# A helical minibinder against a DUF2384 domain protein

A tyrosine on one of the target's helices lies at the centre of this binding site, offering a ring to pack against and a hydroxyl for hydrogen bonding. The target is a DUF2384 domain-containing protein from Rheinheimera, possibly represented here by a single domain, and the minibinder has 75 residues.

Target sequence: MTKQVKNKTSEAELRNYKAVQFAASNLFDGDMAATHKWLNEPVYGLGDKAPVNMLSSETETQQVLDLIGRLEHGVFS

Starting binder sequence: SEELKRFIKVEDTAYEAVVNADSDEEVEEIVSAAKSYVRENFPPEFHALMHELLDDTVEPARPRMAMRLALKALQ

Predicted structure:
């Protein structure tokens, strides 16, 4: 085992992706092209971070899920 | 991670092909090919994920595909 191992995706990151992908797909009514585009592009409500880059942290993953919930229900105050 | 981003590109390609498929047989071929590609090119934790994601997204797409094909036949 070395410090030179490239970024490998953890099982936690995969679970977080599954949750976020499912929530985002609901936001876009099953349009997976739009869903994947949204996940890979910087999002203003997330401080210009792409959701896909926020999945290794449980706290950041929750921020993504919370934003999706607000967008889905139209809460923007 | 870059590995997850590569996985997402595979998923996106597979989903696009499913949405544009002209038959249930073509859908099954695309799904099988995507699952095989992930099995060959990604660690085991991705294998179950690809199965779950394709199963959850493909089943809703079948009625839209049938409707799209029916509308094409009317044109």
């Amino acid at each position: 085992m070395t410090k030179q191992v490239k970024n490998k995706t953890s099982e936690a990151e995969l679970r977080n992706y599954k949750a976020v992908q499912f929530a985002a797909s609901n936001l876009f009514d099953g349009d997976m092209a739009a869903t994947h585009k949204w996940l890979n592009e910087p999002v203003y409500g997330l401080g210009d971070k792409a959701p896909v880059n926020m999945l290794s942290s449980e706290t950041e993953t929750q921020q993504v899920l919370d934003l999706i919930g607000r967008l889905e229900h139209g809460v923007f105050s | 991670s870059e590995e997850l981003k590569r996985f997402i590109k595979v998923e996106d390609t597979a989903y696009e092909a499913v949405v544009n498929a002209d038959s249930d047989e073509e859908v099954e071929e695309i799904v099988s090919a995507a699952k095989s590609y992930v099995r060959e090119n990604f660690p085991p934790e991705f294998h179950a994920l690809m199965h779950e994601l394709l199963d959850d997204t493909v089943e809703p797409a079948r009625p839209r595909m049938a409707m799209r094909l029916a509308l094409k036949a009317l044109q």

All structures and binding effects described here are predicted by computation, and none has been measured.

The central tyrosine is target Tyr17. Binder helix 1 runs across it toward target His36 and Met32, while binder helix 3 covers target Leu14 and Lys18. Each mutant is compared with the baseline, the best design so far, which at first is the starting sequence.

## Helix 1 and the amino terminus

Ile8Asn changes a binder residue that packs against target Tyr17 and Val52. The mutant comes out behind in the prediction. Asn8 hydrogen-bonds to target Tyr17 and Asn40 and rests on His36, but binder Lys5, Asp12 and Tyr15 lose hydrogen bonds. The new polar contacts probably cannot make up for removing a hydrophobic side chain from between a ring and a valine.

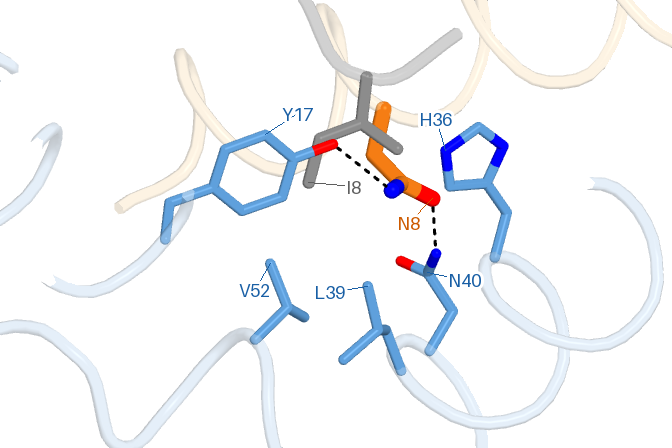
Ile8Asn near target Tyr17, His36, Asn40 and Val52, with the old side chain in gray, the new one in orange and target residues in blue. Throughout, dashed lines are the polar contacts of just the one model drawn; the description keeps to bonds found in a majority of the models.

Glu16Arg reverses the charge of a binder residue with no steady target contact. In the prediction it is about level with the baseline and is not kept. Arg16 reaches target Ala33, but so small a surface at the rim seems to offer little.

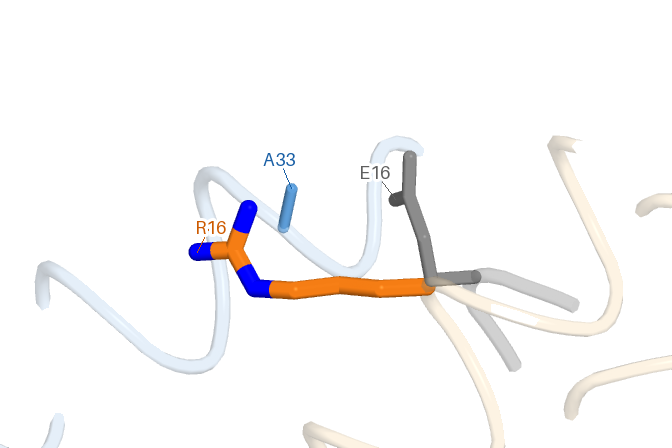
Glu16Arg beside target Ala33.

Ser1Ala removes the hydroxyl from the binder's first residue, which hydrogen-bonds to target Thr9 and, through the backbone, to Glu13. The predicted standing hardly changes, and the baseline stays. Ala1 only grazes target Glu13, Val52 and Asn53, while binder Leu4 gains contact with Val52. Hydrogen bonds at a flexible chain end may be worth little, since water can replace them.

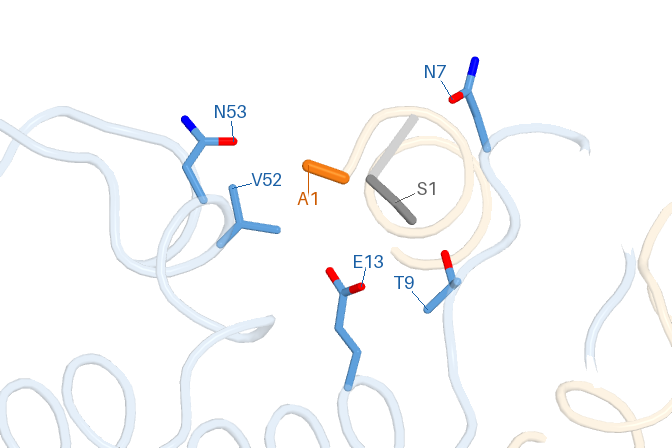
Ser1Ala with target Thr9, Glu13, Val52 and Asn53.

Leu4Thr/Asp12His alters binder Leu4, which lies against target Glu13 and Tyr17, and Asp12, which touches and hydrogen-bonds to target His36. The prediction puts this pair behind. Thr4 hydrogen-bonds to Glu13 but no longer covers Tyr17, and His12 touches His36 without a hydrogen bond. The binder's bonds to target Thr9 and Gly30 also disappear. Lost hydrophobic cover on Tyr17 is a plausible cause, although the two edits cannot be separated.

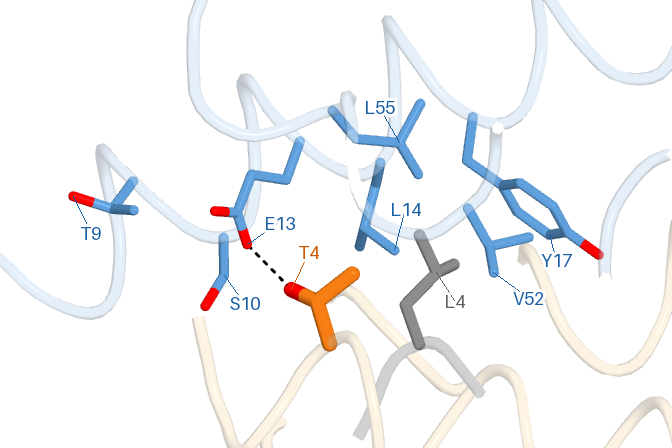
Leu4Thr near target Glu13, Leu14 and Tyr17.

Glu3Arg replaces a binder side chain that hydrogen-bonds to target Thr9. It comes out neither ahead nor behind in the prediction and is set aside. Arg3 finds no steady partner, and binder Ser1 and Phe46 also lose touch with Thr9, which suggests that this target loop contributes little.

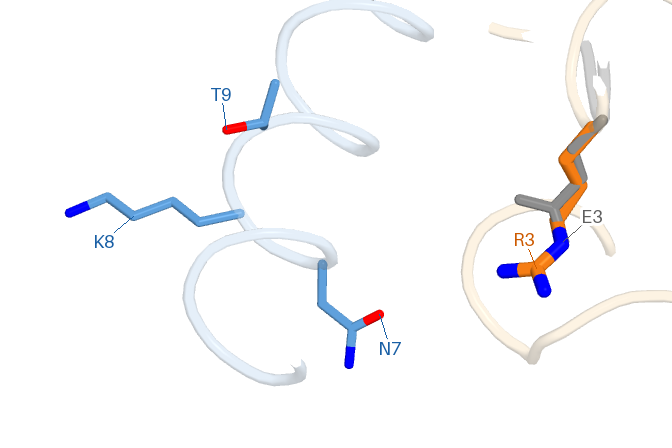
Glu3Arg beside target Asn7, Lys8 and Thr9.

## The face formed by target Leu14, Tyr17, Lys18 and Gln21

Glu45Ala/Leu49Gly shortens two residues of binder helix 3. Both pack against target Leu14, and Leu49 also meets Lys18. This mutant falls behind in the prediction. The binder cannot be placed with confidence, so its contacts are unknown. Glycine removes a hydrophobic side chain and tends to weaken helices, but the loss of Glu45 may matter as well.

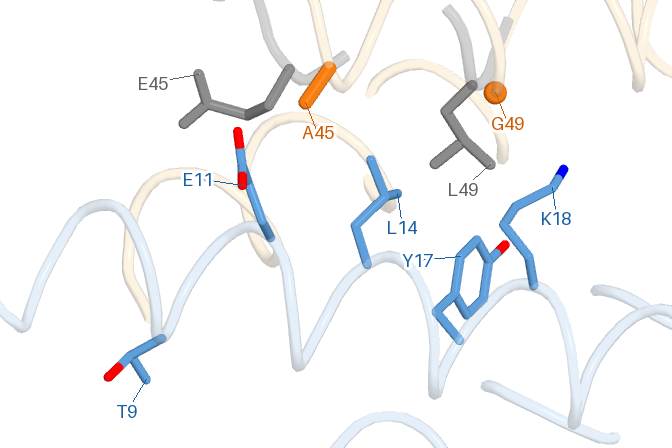
Glu45Ala/Leu49Gly with target Leu14, Tyr17 and Lys18.

Glu3Asp/Glu11Tyr edits the binder's link to target Thr9 together with binder Glu11, which hydrogen-bonds to target Tyr17 and Gln21 and lies against Tyr17 and His36. The predicted result is far behind the baseline, and no reliable arrangement of the complex emerges. Because position 3 tolerates arginine, suspicion falls on Tyr11, whose rigid ring may not fit this enclosed polar site.

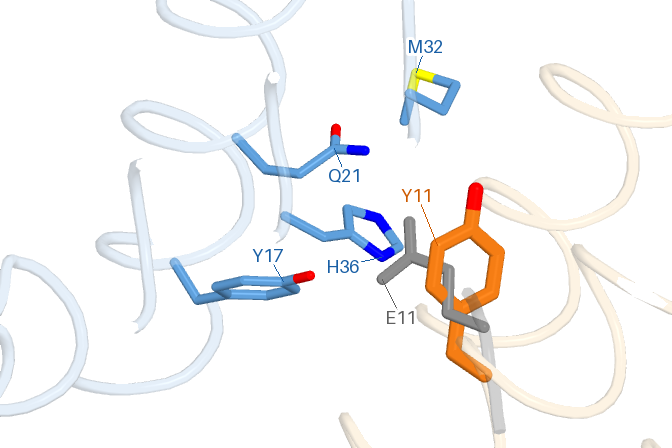
Glu11Tyr among target Tyr17, Gln21, Met32 and His36.

Leu53Thr/Arg64Thr changes binder Leu53, which packs on target Tyr17, and Arg64, which only brushes target Gly30. The pair comes out behind in the prediction. The binder shifts, with Thr53 hydrogen-bonding to target Gln21 and Thr64 making no steady contact. Binder Glu11 loses its own bond to Gln21, and Asp12 its bond to His36, so the new hydrogen bond appears to come at the expense of existing ones.

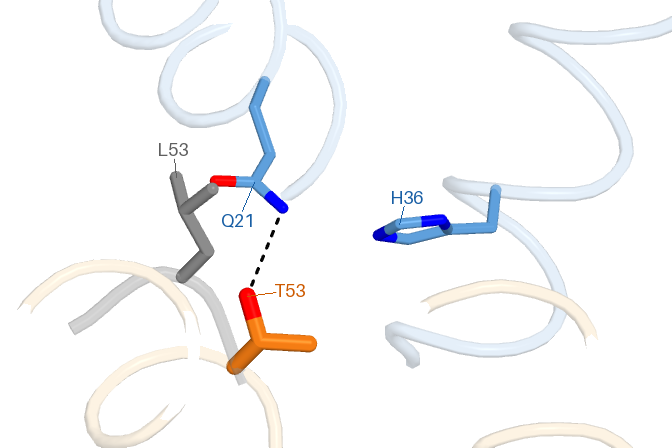
Leu53Thr near target Gln21 and His36, with the old binder laid onto the new pose.

Leu53Thr alone tests the same contact with target Tyr17 while retaining binder Arg64. It too trails the baseline in the prediction, so this edit suffices for a loss. Thr53 scarcely reaches target Gln21 and His36, and binder Glu11 and Asp12 again lose their bonds to those residues. Threonine is probably too short and polar to fill the space beside Tyr17.

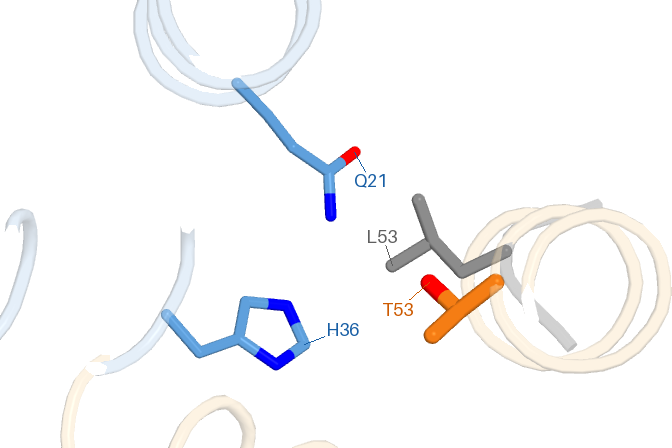
Leu53Thr as a single edit near target Gln21 and His36, with the old binder laid onto the new pose.

Glu3Arg/Glu45Arg reverses the charges of the binder residues touching target Thr9 and Leu14, respectively. The prediction places it behind, with no dependable binding position. Since Glu3Arg alone is neutral, Glu45Arg is the likelier cause, whether by itself or in combination. There are no contacts from which to explain why.

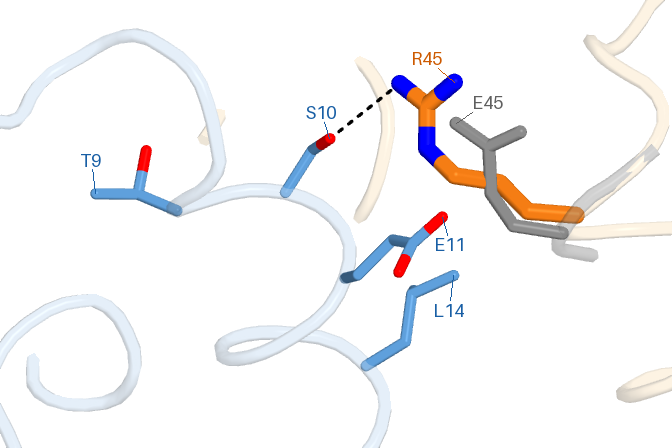
Glu45Arg near target Thr9, Ser10, Glu11 and Leu14.

Glu3Lys/Glu52Val again changes the partner of target Thr9, along with binder Glu52, which forms a salt bridge with target Lys18. This mutant lands far behind in the prediction, and its placement on the target is uncertain. Valine cannot pair with the lysine and suits a helix less well. Given that a positive charge is tolerated at position 3, the lost salt bridge is the more likely explanation, though it is not tested alone.

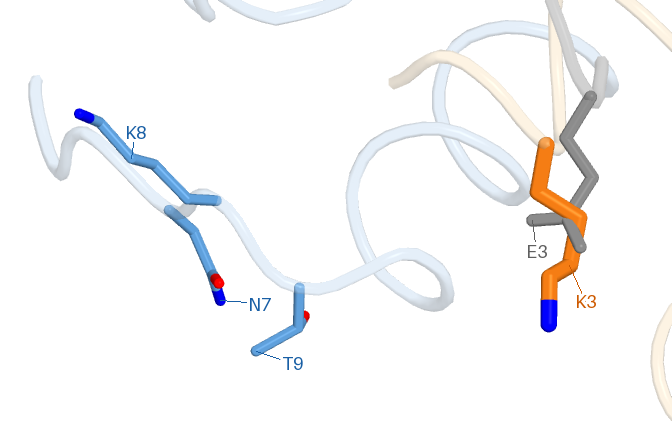
Glu3Lys beside target Asn7, Lys8 and Thr9.

## The region around target Met32 and His36

Tyr15Trp/Leu71Arg enlarges binder Tyr15, which rests on target Met32 and hydrogen-bonds to the backbone of Gly30, and changes Leu71, which has no steady target contact. The mutant ties approximately with the baseline in the prediction and is not adopted. Trp15 keeps the Met32 contact without the bond to Gly30, Arg71 stays off the target, and binder Asp12 loses its bond to His36. Either aromatic ring seems able to cover the methionine.

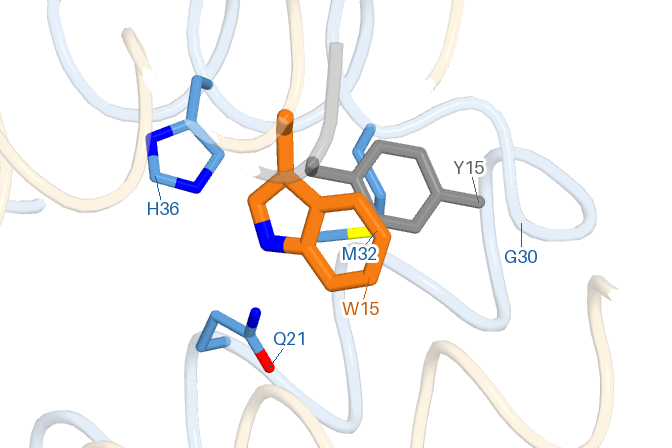
Tyr15Trp with target Gln21, Gly30, Met32 and His36.

Asp12Gln/Tyr15Trp combines the same replacement over target Met32 with an edit to the binder aspartate that hydrogen-bonds to target His36. It comes out ahead in the prediction, and both edits enter the baseline. The binder shifts so that Gln12 lies against His36 and Trp15 spans Met32 and His36. Binder Glu52 and Leu53 gain packing with target Lys18 and Phe22, respectively. Broader packing may outweigh the lost hydrogen bonds, and glutamine is also a better helix former than aspartate. As Trp15 brings no gain in its other pairing, Gln12 or the combination may be responsible.

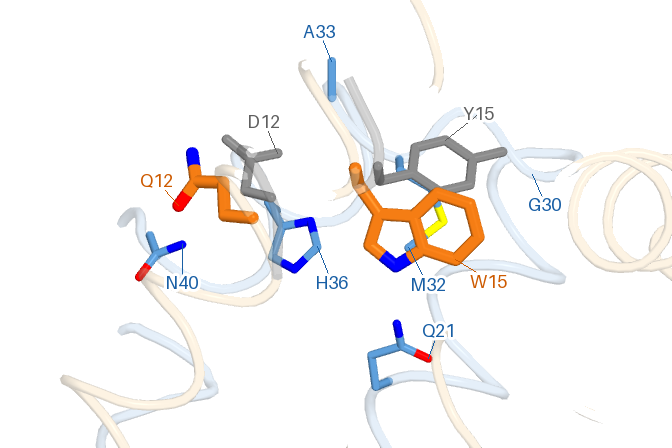
Asp12Gln/Tyr15Trp with target Gly30, Met32, Ala33 and His36.

On this new baseline, Glu3Met/Glu11Lys replaces the binder glutamates that hydrogen-bond to target Thr9 and to target Tyr17 and Gln21, respectively. The prediction leaves it far behind. The binder moves, Met3 has no steady contact, and Lys11 barely reaches target Tyr17, Gln21 and His36. Lysine cannot accept hydrogen bonds and brings a positive charge into an enclosed site, which probably matters more than the change at position 3.

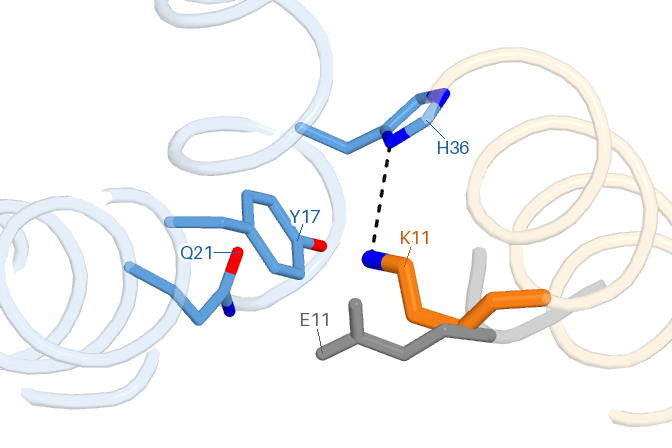
Glu11Lys among target Tyr17, Gln21 and His36.

Glu11Gln/Pro60Tyr changes the same binder partner of target Tyr17 and Gln21, plus a proline in helix 3 with no steady target contact. This pair moves ahead in the prediction and becomes the baseline. In a shifted pose, Gln11 keeps both hydrogen bonds and adds one to target His36. Tyr60 hydrogen-bonds to target Ser25 and packs against Ser25, Gly30 and Met32, while the bonds to Thr9 are lost. Glutamine retains the shape of glutamate and can both donate and accept hydrogen bonds, whereas tyrosine covers new surface and removes a proline from a helix. Either edit, or both, could account for the gain.

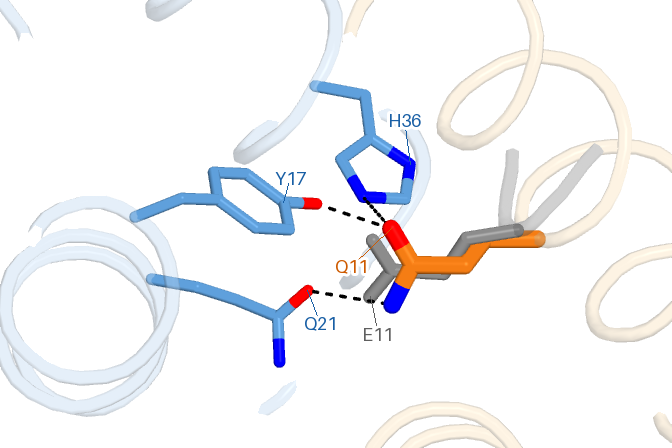
Glu11Gln among target Tyr17, Gln21 and His36.

Thr57Val exchanges a hydroxyl for a methyl group on a binder residue with no steady target contact. The mutant comes out ahead in the prediction and is kept. Val57 packs against target Met32, and neighbouring binder Asp56 gains a salt bridge with target Lys18. A nonpolar side chain of nearly the same shape probably suits the methionine better.

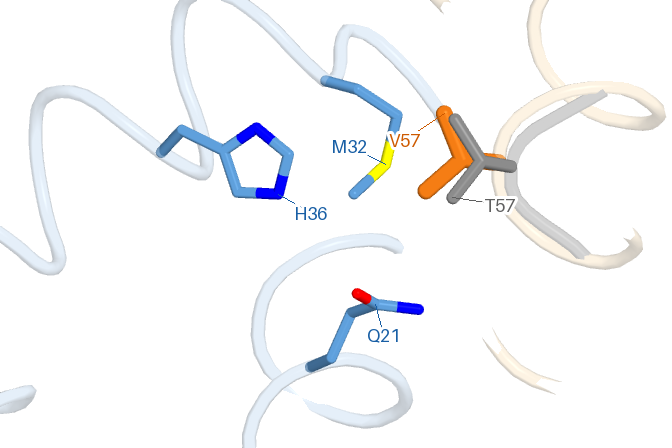
Thr57Val near target Gln21, Met32 and His36.

## The interface as a whole

The best design carries Glu11Gln/Asp12Gln/Tyr15Trp/Thr57Val/Pro60Tyr. It comes out far ahead of the starting design in the prediction, with a confidently modelled interface.

Final binder sequence: SEELKRFIKVQQTAWEAVVNADSDEEVEEIVSAAKSYVRENFPPEFHALMHELLDDVVEYARPRMAMRLALKALQ

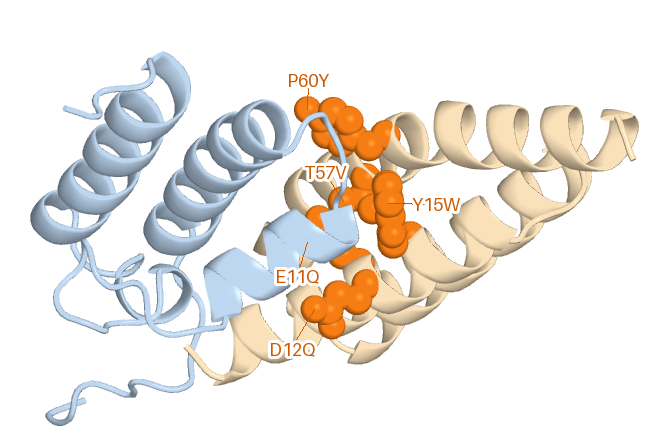
The final complex, with the target in pale blue, the binder in pale orange and side chains that differ from the start as orange spheres.

The predictions favor hydrophobic cover on target Tyr17 and Leu14, supplied by binder Leu4, Phe7, Ile8, Phe46, Leu49 and Leu53. Small polar replacements at positions 8 and 53 lose ground even when they form hydrogen bonds, as do pairs of edits that shrink positions 4 or 49. At binder position 11, glutamine or glutamate suits the polar groups of target Tyr17, Gln21 and His36, and Gln12 packs alongside on His36. Target Lys18 is best met by acidic residues, here binder Glu52 and Asp56. Around target Met32, the favored arrangement is an aromatic ring at binder position 15, valine at 57 and a tyrosine at 60 that also reaches Ser25.

Binder positions 1, 3 and 16 appear forgiving and offer little gain. On the evidence of paired edits, the predictions argue against tyrosine or lysine at position 11, arginine at 45, glycine at 49 and the removal of the acid at 52.